Scientist: The target is a bacterial tributyrin esterase: MVYVHSYYDYILEVYDYVHQILPLSNKREDNYIAGRSMGGYGTIKFALTQSQLFSKAAMLSAVFDVSMIGQYEWYDFSPQSVVGDANHIAGTQFDPYYLVEQVVDQHKDLPQLYIKCGTEDELYQGNIDFIQFLNLKEVPYHFKESTGVHDYAYWDKAIKEVIEEFTA

The starting antibody Fv, numbered sequentially along each chain, is: VH: EVKLQESGGGLVQPGGSLKLSCATSGFEFRSSHMYWVRQTPEKRLEWVAYIHYYINITYYPDTVKGRFTISRDNAKNTLYLQMSRLKSEDTAMYYCARLDDYYNIAYWGQGTTVTVSS VL: DIVLTQSPSSLSASLGDTITITCHASQNVKKFLSWYQQKPGNIPKLLIYKASKLQTGVPSRFSGSGSGTGFTLTISSLQPEDIATYYCQQRNGVTVTFGGGTKLEIK

Here is the predicted structure of the unmutated complex.
């Protein structure tokens, strides 16, 4: 889930608040995160920057390639509202490729990464390229593809598979 | 304004090597996926190399794999194609191209001619 | 490699005509097919992507259709500036192949 300006900080505030109010486990192994499309972009950012909070992360039809953020619309959100100036995000804290390098260089413990994308989704190539990069950096992941487009029918199936994989 | 300007073409003998350059301006090069596409004298269009915006993710068709190497210098906003073991079949106009947000080859340079002949 | 076969290879038509160019793919390319126009002496120009989506700035008399293995470019109300060679192009990820081209002449 991603909001205009400082979405990252807002999610951290929600996480802290929920753990103060509810009798939830603070154990890393008991906390998971998942998201789709631009929410998948948020999920990979959290997985790579707040790796101590979550043991498993699922990115469903996610945006990994920051050059493609400008083509995506979701519930009337604009790309500028998510990352500001999309032309200046490559190689920054907004770029999942850069964040992977930081995590590897700093020897951080990563959550288990689960990646799913439909083969007819325009984001499919971005997922394949990111996976190839994870392979080059020797970062483990689980990847499963199937036929599908960028729609709720695909995501309904994908989230059910993720829940099964998370609890297996 | 997006500008792509190729250079480095010329006449080379079979088995020779040549390095093409593509100077870019008017867009953020380091965020851009880039292609080399060639057009043969018979007017056929052929993709010859692709490079991802970040690092070391490259693809080639079998016809040039192992002989051609695409690379980029983000500090100089410049794309390269290193060609080696050139064959007469490599004679073509070589275009530098940029992908748009939908993975279309939407922005083309004017091309540089490579002629491989004895 | 996915082979694209364009038909016809050349075509002569009158101003104002509606013409159709076909592109057949040797394998299922879903909707990842584009059409390019190359006027004499010029670089290729993208017309249509994703089988039927019109590129910005392209006149609405151009249209595309199809999916899987069969695709069609249609040009209605043919104009003098439409003299060009037309290419289909498929992509499988970032790897692409082009059709052999269709040369359009106006009589």
């Amino acid at each position: 889930m991603v909001y205009v300006h400082s979405y990252y900080d807002y999610i951290l505030e929600v996480y802290d608040y929920v753990h103060q109010i509810l009798p939830l486990s603070n154990k890393r192994e008991d906390n998971y995160i998942a998201g789709r499309s631009m929410g998948g972009y948020g999920t990979i950012k959290f997985a790579l920057t707040q790796s101590q909070l979550f043991s498993k992360a699922a990115m469903l039809s996610a945006v990994f390639d920051v050059s493609m953020i400008g083509q995506y619309e979701w519930y009337d959100f604009s790309p500028q509202s998510v990352v500001g100036d999309a032309n200046h995000i490559a190689g920054t804290q907004f770029d999942p490729y850069y964040l992977v390098e930081q995590v590897v260089d700093q020897h951080k413990d990563l959550p288990q990464l689960y990646i799913k994308c439909g083969t007819e989704d325009e984001l499919y190539q971005g997922n394949i390229d990111f996976i190839q990069f994870l392979n080059l950096k020797e970062v483990p992941y689980h990847f499963k593809e199937s036929t599908g487009v960028h729609d709720y029918a695909y995501w309904d199936k994908a989230i059910k598979e993720v829940i099964e994989e998370f609890t297996a | 304004e997006v500008k792509l300007q190729e250079s480095g073409g010329g006449l080379v003998q079979p088995g020779g090597s040549l390095k093409l350059s593509c100077a870019t301006s008017g867009f953020e090069f380091r965020s851009s996926h880039m292609y080399w596409v060639r057009q043969t004298p018979e007017k056929r269009l052929e993709w010859v190399a692709y490079i991802h915006y970040y690092i070391n993710i490259t693809y080639y068709p079998d016809t040039v794999k192992g002989r051609f190497t695409i690379s980029r210098d983000n500090a100089k906003n410049t794309l390269y194609l290193q060609m080696s073991r050139l064959k007469s079949e490599d004679t073509a106009m070589y275009y530098c191209a940029r992908l748009d947000d939908y993975y279309n080859i939407a922005y083309w340079g004017q091309g540089t001619t490579v002629t491989v002949s004895s | 490699d996915i082979v694209l076969t364009q038909s016809p290879s050349s075509l002569s038509a009158s101003l104002g005509d509606t013409i159709t160019i076909t592109c057949h793919a040797s394998q299922n390319v879903k909707k990842f097919l584009s059409w390019y126009q190359q006027k004499p002496g010029n670089i290729p120009k993208l017309l249509i992507y994703k089988a039927s989506k019109l590129q910005t700035g392209v006149p609405s008399r151009f249209s595309g259709s199809g999916s899987g293995t069969g695709f069609t470019l249609t040009i209605s109300s043919l104009q003098p500036e439409d003299i060009a060679t037309y290419y289909c192009q498929q992509r499988n990820g970032v790897t692409v192949t082009f059709g052999g081209g269709t040369k359009l002449e106006i009589k």

Colleague: All structures and binding effects here are computed predictions, with no experimental measurements behind them.

Scientist: What does heavy-chain Y103E, in CDR-H3, do in the first round?

Colleague: Predicted binding is much weaker. The tyrosine hydrogen-bonds to target D65 and rests against M68 and Q125, whereas glutamate leaves no reliable binding arrangement. Losing the ring probably hurts, as may placing a negative charge near an aspartate. The starting design remains the template, the best so far.

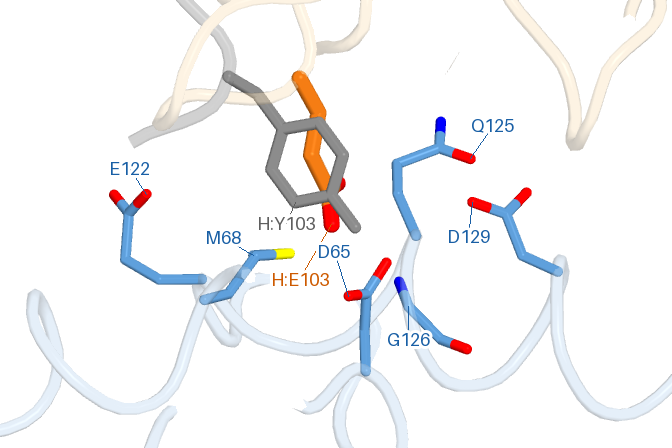
Heavy-chain Y103E, with the old side chain gray, the new one orange and target residues, including D65, M68 and Q125, blue. The close-ups each come from a single predicted structure, whose polar contacts are dashed; a bond that most other predictions lack is treated as absent in the text.

Scientist: How about heavy-chain Y50L and Y102D with light-chain F32D?

Colleague: Together they weaken predicted binding and are dropped. The antibody shifts, heavy-chain position 102 loses target Q71, and light-chain position 32 moves from target E120 to Q71. Heavy-chain position 50 stays marginal. No single mutation can be blamed.

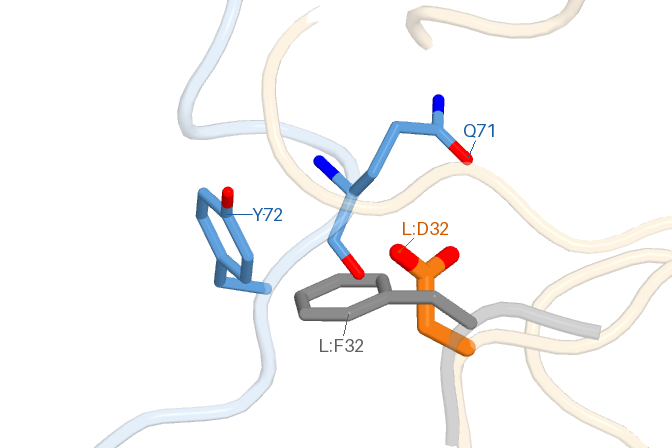
Light-chain F32D near target Q71 and Y72, with the old binder laid onto the new pose.

Scientist: And heavy-chain H52W, in CDR-H2?

Colleague: Predicted binding is stronger, making this the template. Histidine hydrogen-bonds to target Y97 and touches D129, while tryptophan lies against target D65 and Y97. The antibody repositions, and heavy-chain R30 gains a hydrogen bond to the target's N87 backbone, so the benefit may come from the broader ring or the new placement.

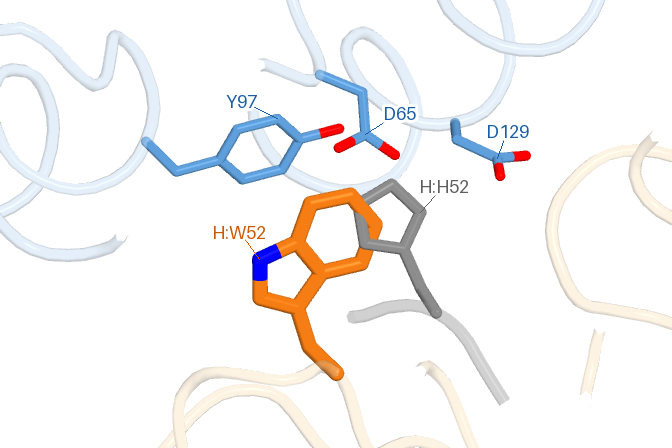
Heavy-chain H52W with target D65, Y97 and D129.

Scientist: What happens with heavy-chain Y103I?

Colleague: It makes predicted binding far weaker and is discarded. Tyrosine's packing against target M68 and Q125 gives way to an uncertain placement. Hydrophobicity alone seems insufficient without the ring's reach and flat face.

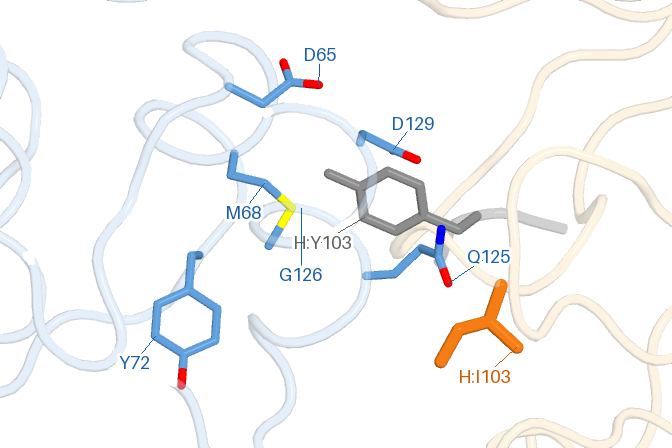
Heavy-chain Y103I with target M68, Q125 and G126.

Scientist: Suppose heavy-chain D100Y comes with light-chain F32A and V94I?

Colleague: Predicted binding is much weaker, so the template stays. Heavy-chain Y100 gains a backbone hydrogen bond to target Q71. However, light-chain A32 loses the ring that, in this template, covers target Y124 and Q125, and light-chain I94 loses a backbone hydrogen bond to target Q132. Those losses plausibly outweigh the gain.

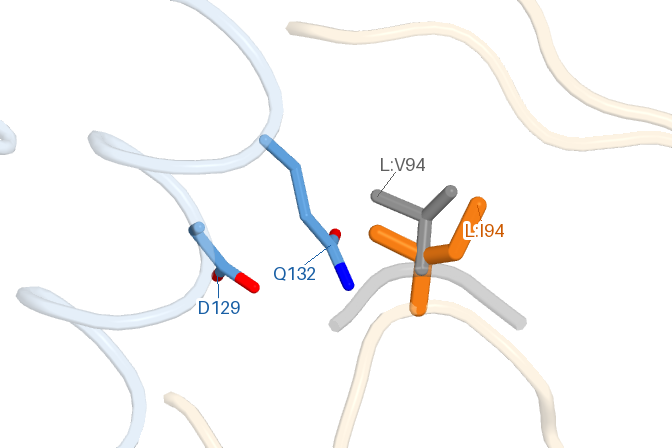
Light-chain V94I with target D129 and Q132.

Scientist: What about heavy-chain Y53K, in CDR-H2?

Colleague: The result is far weaker predicted binding, and tyrosine stays. Its ring sits against target S67 and A90, while the lysine variant has no dependable placement. A flexible chain may replace that packing poorly in this template.

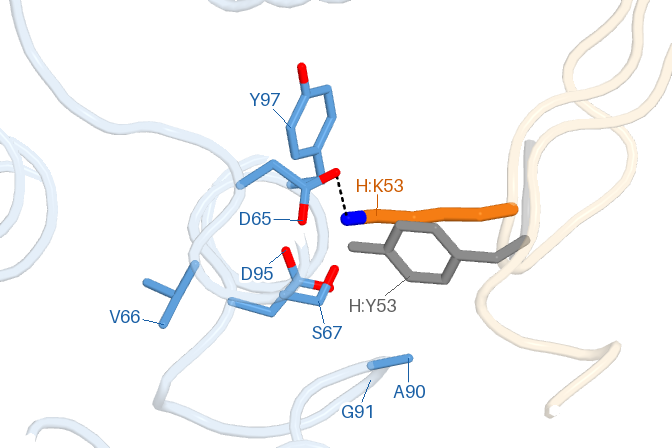
Heavy-chain Y53K with target D65, S67 and A90.

Scientist: And light-chain R91H, in CDR-L3?

Colleague: Predicted binding weakens sharply, so arginine is retained. It forms a salt bridge with target D129, and with histidine no convincing complex emerges. Shorter and mostly neutral, histidine probably cannot maintain that pairing.

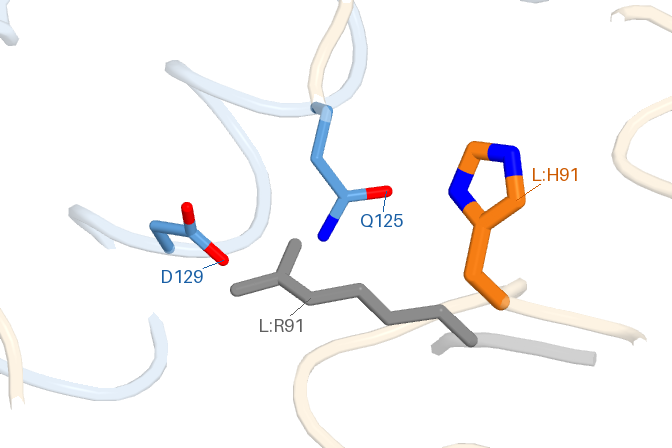
Light-chain R91H with target Q125 and D129.

Scientist: How do heavy-chain W52Y and D100Q fare with light-chain R91Y?

Colleague: They give much weaker predicted binding and are left behind. In a shifted complex, heavy-chain Y52 still meets target Y97, and heavy-chain Q100 only grazes the surface. Light-chain Y91 touches target Q125 but gives up the D129 salt bridge, a likely contributor.

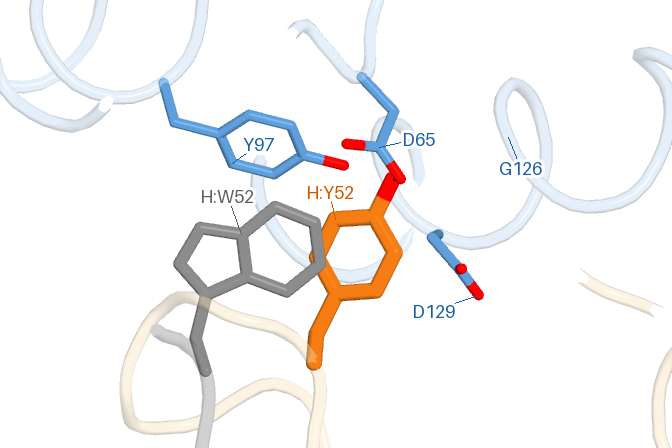
Heavy-chain W52Y with target D65, Y97 and D129.

Scientist: What does heavy-chain Y59R do in CDR-H2?

Colleague: Binding is predicted to be far weaker, and the template holds. Tyrosine leans on target Q132 and L136, whereas the arginine variant cannot be placed reliably. A ring probably suits that partly nonpolar patch better than a charge.

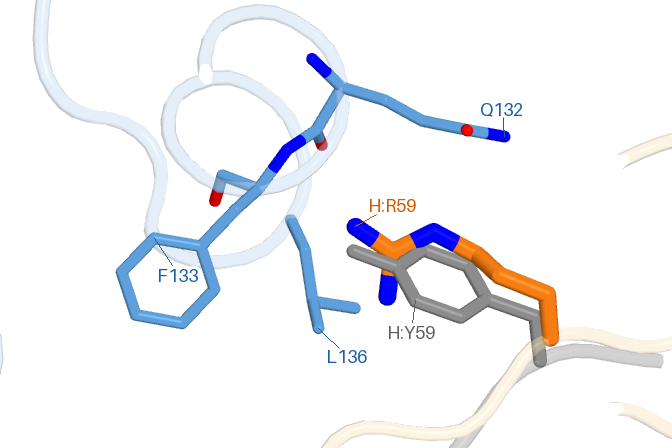
Heavy-chain Y59R laid onto the earlier pose, near target Q132, F133 and L136.

Scientist: What about light-chain F32Y and V94F, in CDR-L1 and CDR-L3?

Colleague: The pair strengthens predicted binding and enters the template. Light-chain Y32 keeps its packing on target Y124 and Q125, and its hydroxyl allows a hydrogen bond to the T119 backbone. Light-chain F94 preserves the contacts with target Q132 and extends over D129 and L136. Both plausibly help, but their effects are not separated.

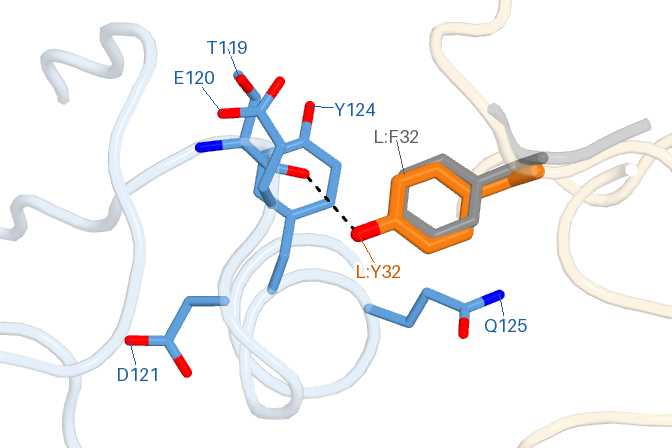
Light-chain F32Y with target T119, Y124 and Q125.

Scientist: And heavy-chain Y53K, N56D and Y102L together?

Colleague: Predicted binding is about the same, so they are not adopted. Heavy-chain K53 now makes a salt bridge with target D65 and a hydrogen bond to S67, while heavy-chain positions 56 and 102 stay peripheral. Since Y53K alone was very costly on the earlier template, its effect apparently depends on context.

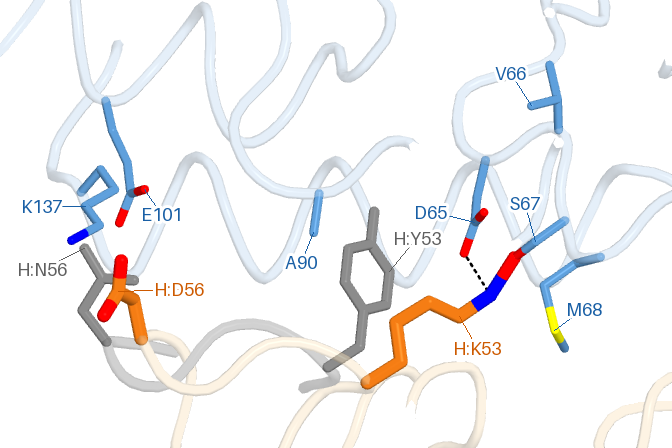
Heavy-chain Y53K and N56D with target D65, S67, E101 and K137.

Scientist: How does heavy-chain D101H with light-chain R91H turn out?

Colleague: Much weaker predicted binding leaves the template in place. Heavy-chain position 101 trades target M68 and Q71 for S67, A86 and N87 as the antibody shifts. The salt bridge to target D129 disappears, and heavy-chain Y103 loses target Q125 and G126. The new contacts apparently cannot compensate.

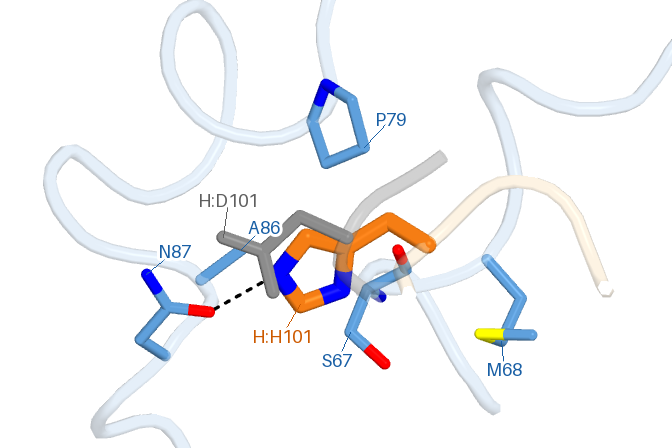
Heavy-chain D101H near target S67, A86 and N87, with the old binder laid onto the new pose.

Scientist: What of heavy-chain Y103P with light-chain Y32F and R91Y?

Colleague: Predicted binding is far weaker, and none is kept. No trustworthy arrangement appears, perhaps because this removes the ring against target M68, the hydroxyl bonding to T119 and the charge paired with D129 all at once.

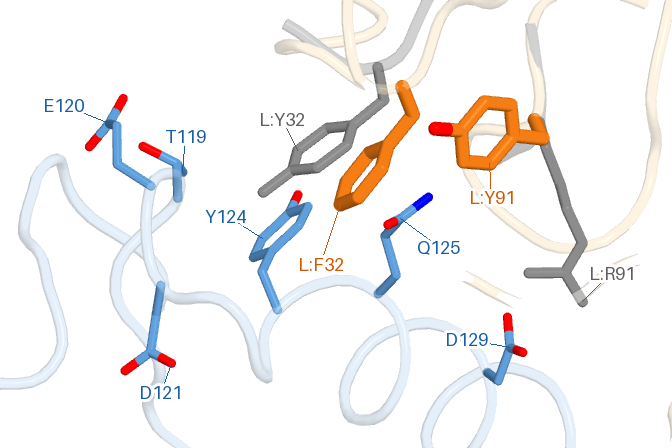
Light-chain Y32F and R91Y laid onto the earlier pose, near target T119, Y124 and D129.

Scientist: What comes of heavy-chain S31I, W52H and D101L?

Colleague: Predicted binding is stronger, and this becomes the template. In CDR-H1, heavy-chain I31 settles against target A86 and N87, where serine made little contact. Heavy-chain L101 keeps target M68 and the backbone hydrogen bond to Q71, and adds packing against Q71. The restored heavy-chain H52 still meets target Y97. Added nonpolar contact may explain the gain, though no mutation is isolated.

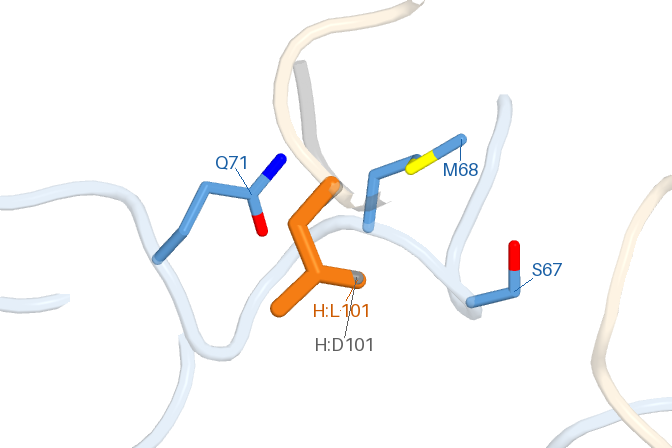
Heavy-chain D101L with target S67, M68 and Q71.

Scientist: And heavy-chain E28T, in CDR-H1?

Colleague: Predicted binding hardly changes, so glutamate stays. Threonine only brushes target N87, where glutamate rests against it, suggesting that this contact matters little.

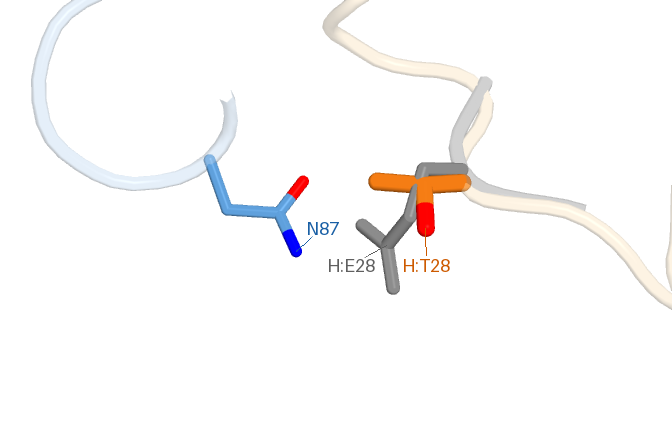
Heavy-chain E28T with target N87.

Scientist: How about heavy-chain H33F and I55D with light-chain Y32K?

Colleague: This round makes predicted binding much weaker and is set aside. The complex becomes uncertain, so only the old contacts offer clues. Phenylalanine cannot reproduce histidine's hydrogen bonds to target D65 and S67, aspartate may repel target E101, and lysine removes the ring against target Y124 and Q125.

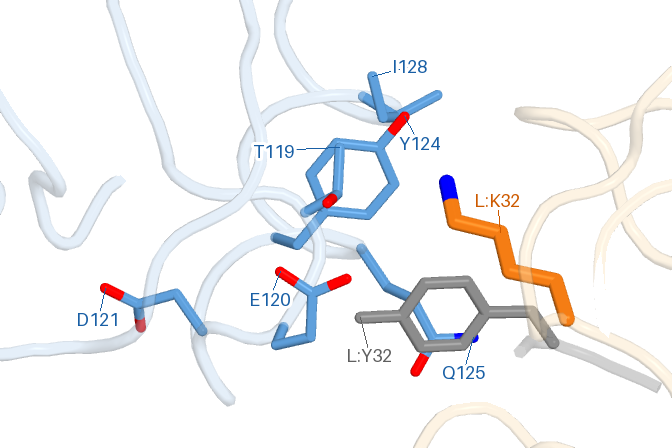
Light-chain Y32K laid onto the earlier pose, near target T119, Y124 and Q125.

Scientist: What does heavy-chain Y102F do?

Colleague: Predicted binding is essentially unchanged, and the template stands. Either ring lies against target Q71, so the hydroxyl seems dispensable.

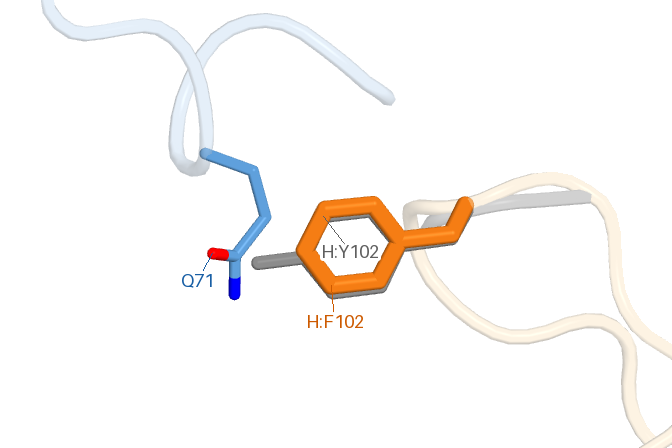
Heavy-chain Y102F with target Q71.

Scientist: Which design is best overall?

Colleague: The one carrying heavy-chain S31I and D101L and light-chain F32Y and V94F, with heavy-chain position 52 back at histidine. Its predicted binding is much stronger than the starting design's, and its interface is modelled with confidence. Its sequence is: VH: EVKLQESGGGLVQPGGSLKLSCATSGFEFRISHMYWVRQTPEKRLEWVAYIHYYINITYYPDTVKGRFTISRDNAKNTLYLQMSRLKSEDTAMYYCARLDLYYNIAYWGQGTTVTVSS VL: DIVLTQSPSSLSASLGDTITITCHASQNVKKYLSWYQQKPGNIPKLLIYKASKLQTGVPSRFSGSGSGTGFTLTISSLQPEDIATYYCQQRNGFTVTFGGGTKLEIK

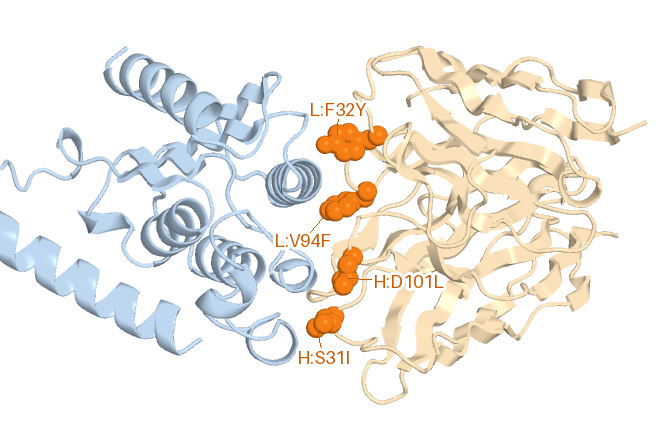
The whole final complex, with the target pale blue, the binder pale orange and side chains that differ from the start as orange spheres.

Scientist: So what does this target want from a binder?

Colleague: The predictions favor aromatic packing combined with polar partners for the target's acidic residues. Single mutations most clearly support heavy-chain Y103 against target M68 and Q125, heavy-chain Y59 against target L136, and positively charged light-chain R91 paired with target D129. Heavy-chain position 52 offers a ring to target Y97, and heavy-chain H33 hydrogen-bonds to target D65 and S67.

Combined mutations suggest nonpolar side chains at heavy-chain positions 31 and 101, tyrosine at light-chain position 32 to reach the target's T119 backbone, and phenylalanine at light-chain position 94 over target Q132. Heavy-chain positions 28 and 102 tolerate some change, while heavy-chain position 53 is safer as tyrosine, accepting lysine in only one setting. The predictions argue against removing the rings at heavy-chain positions 59 and 103 or light-chain position 32, and against giving up the salt bridge to target D129.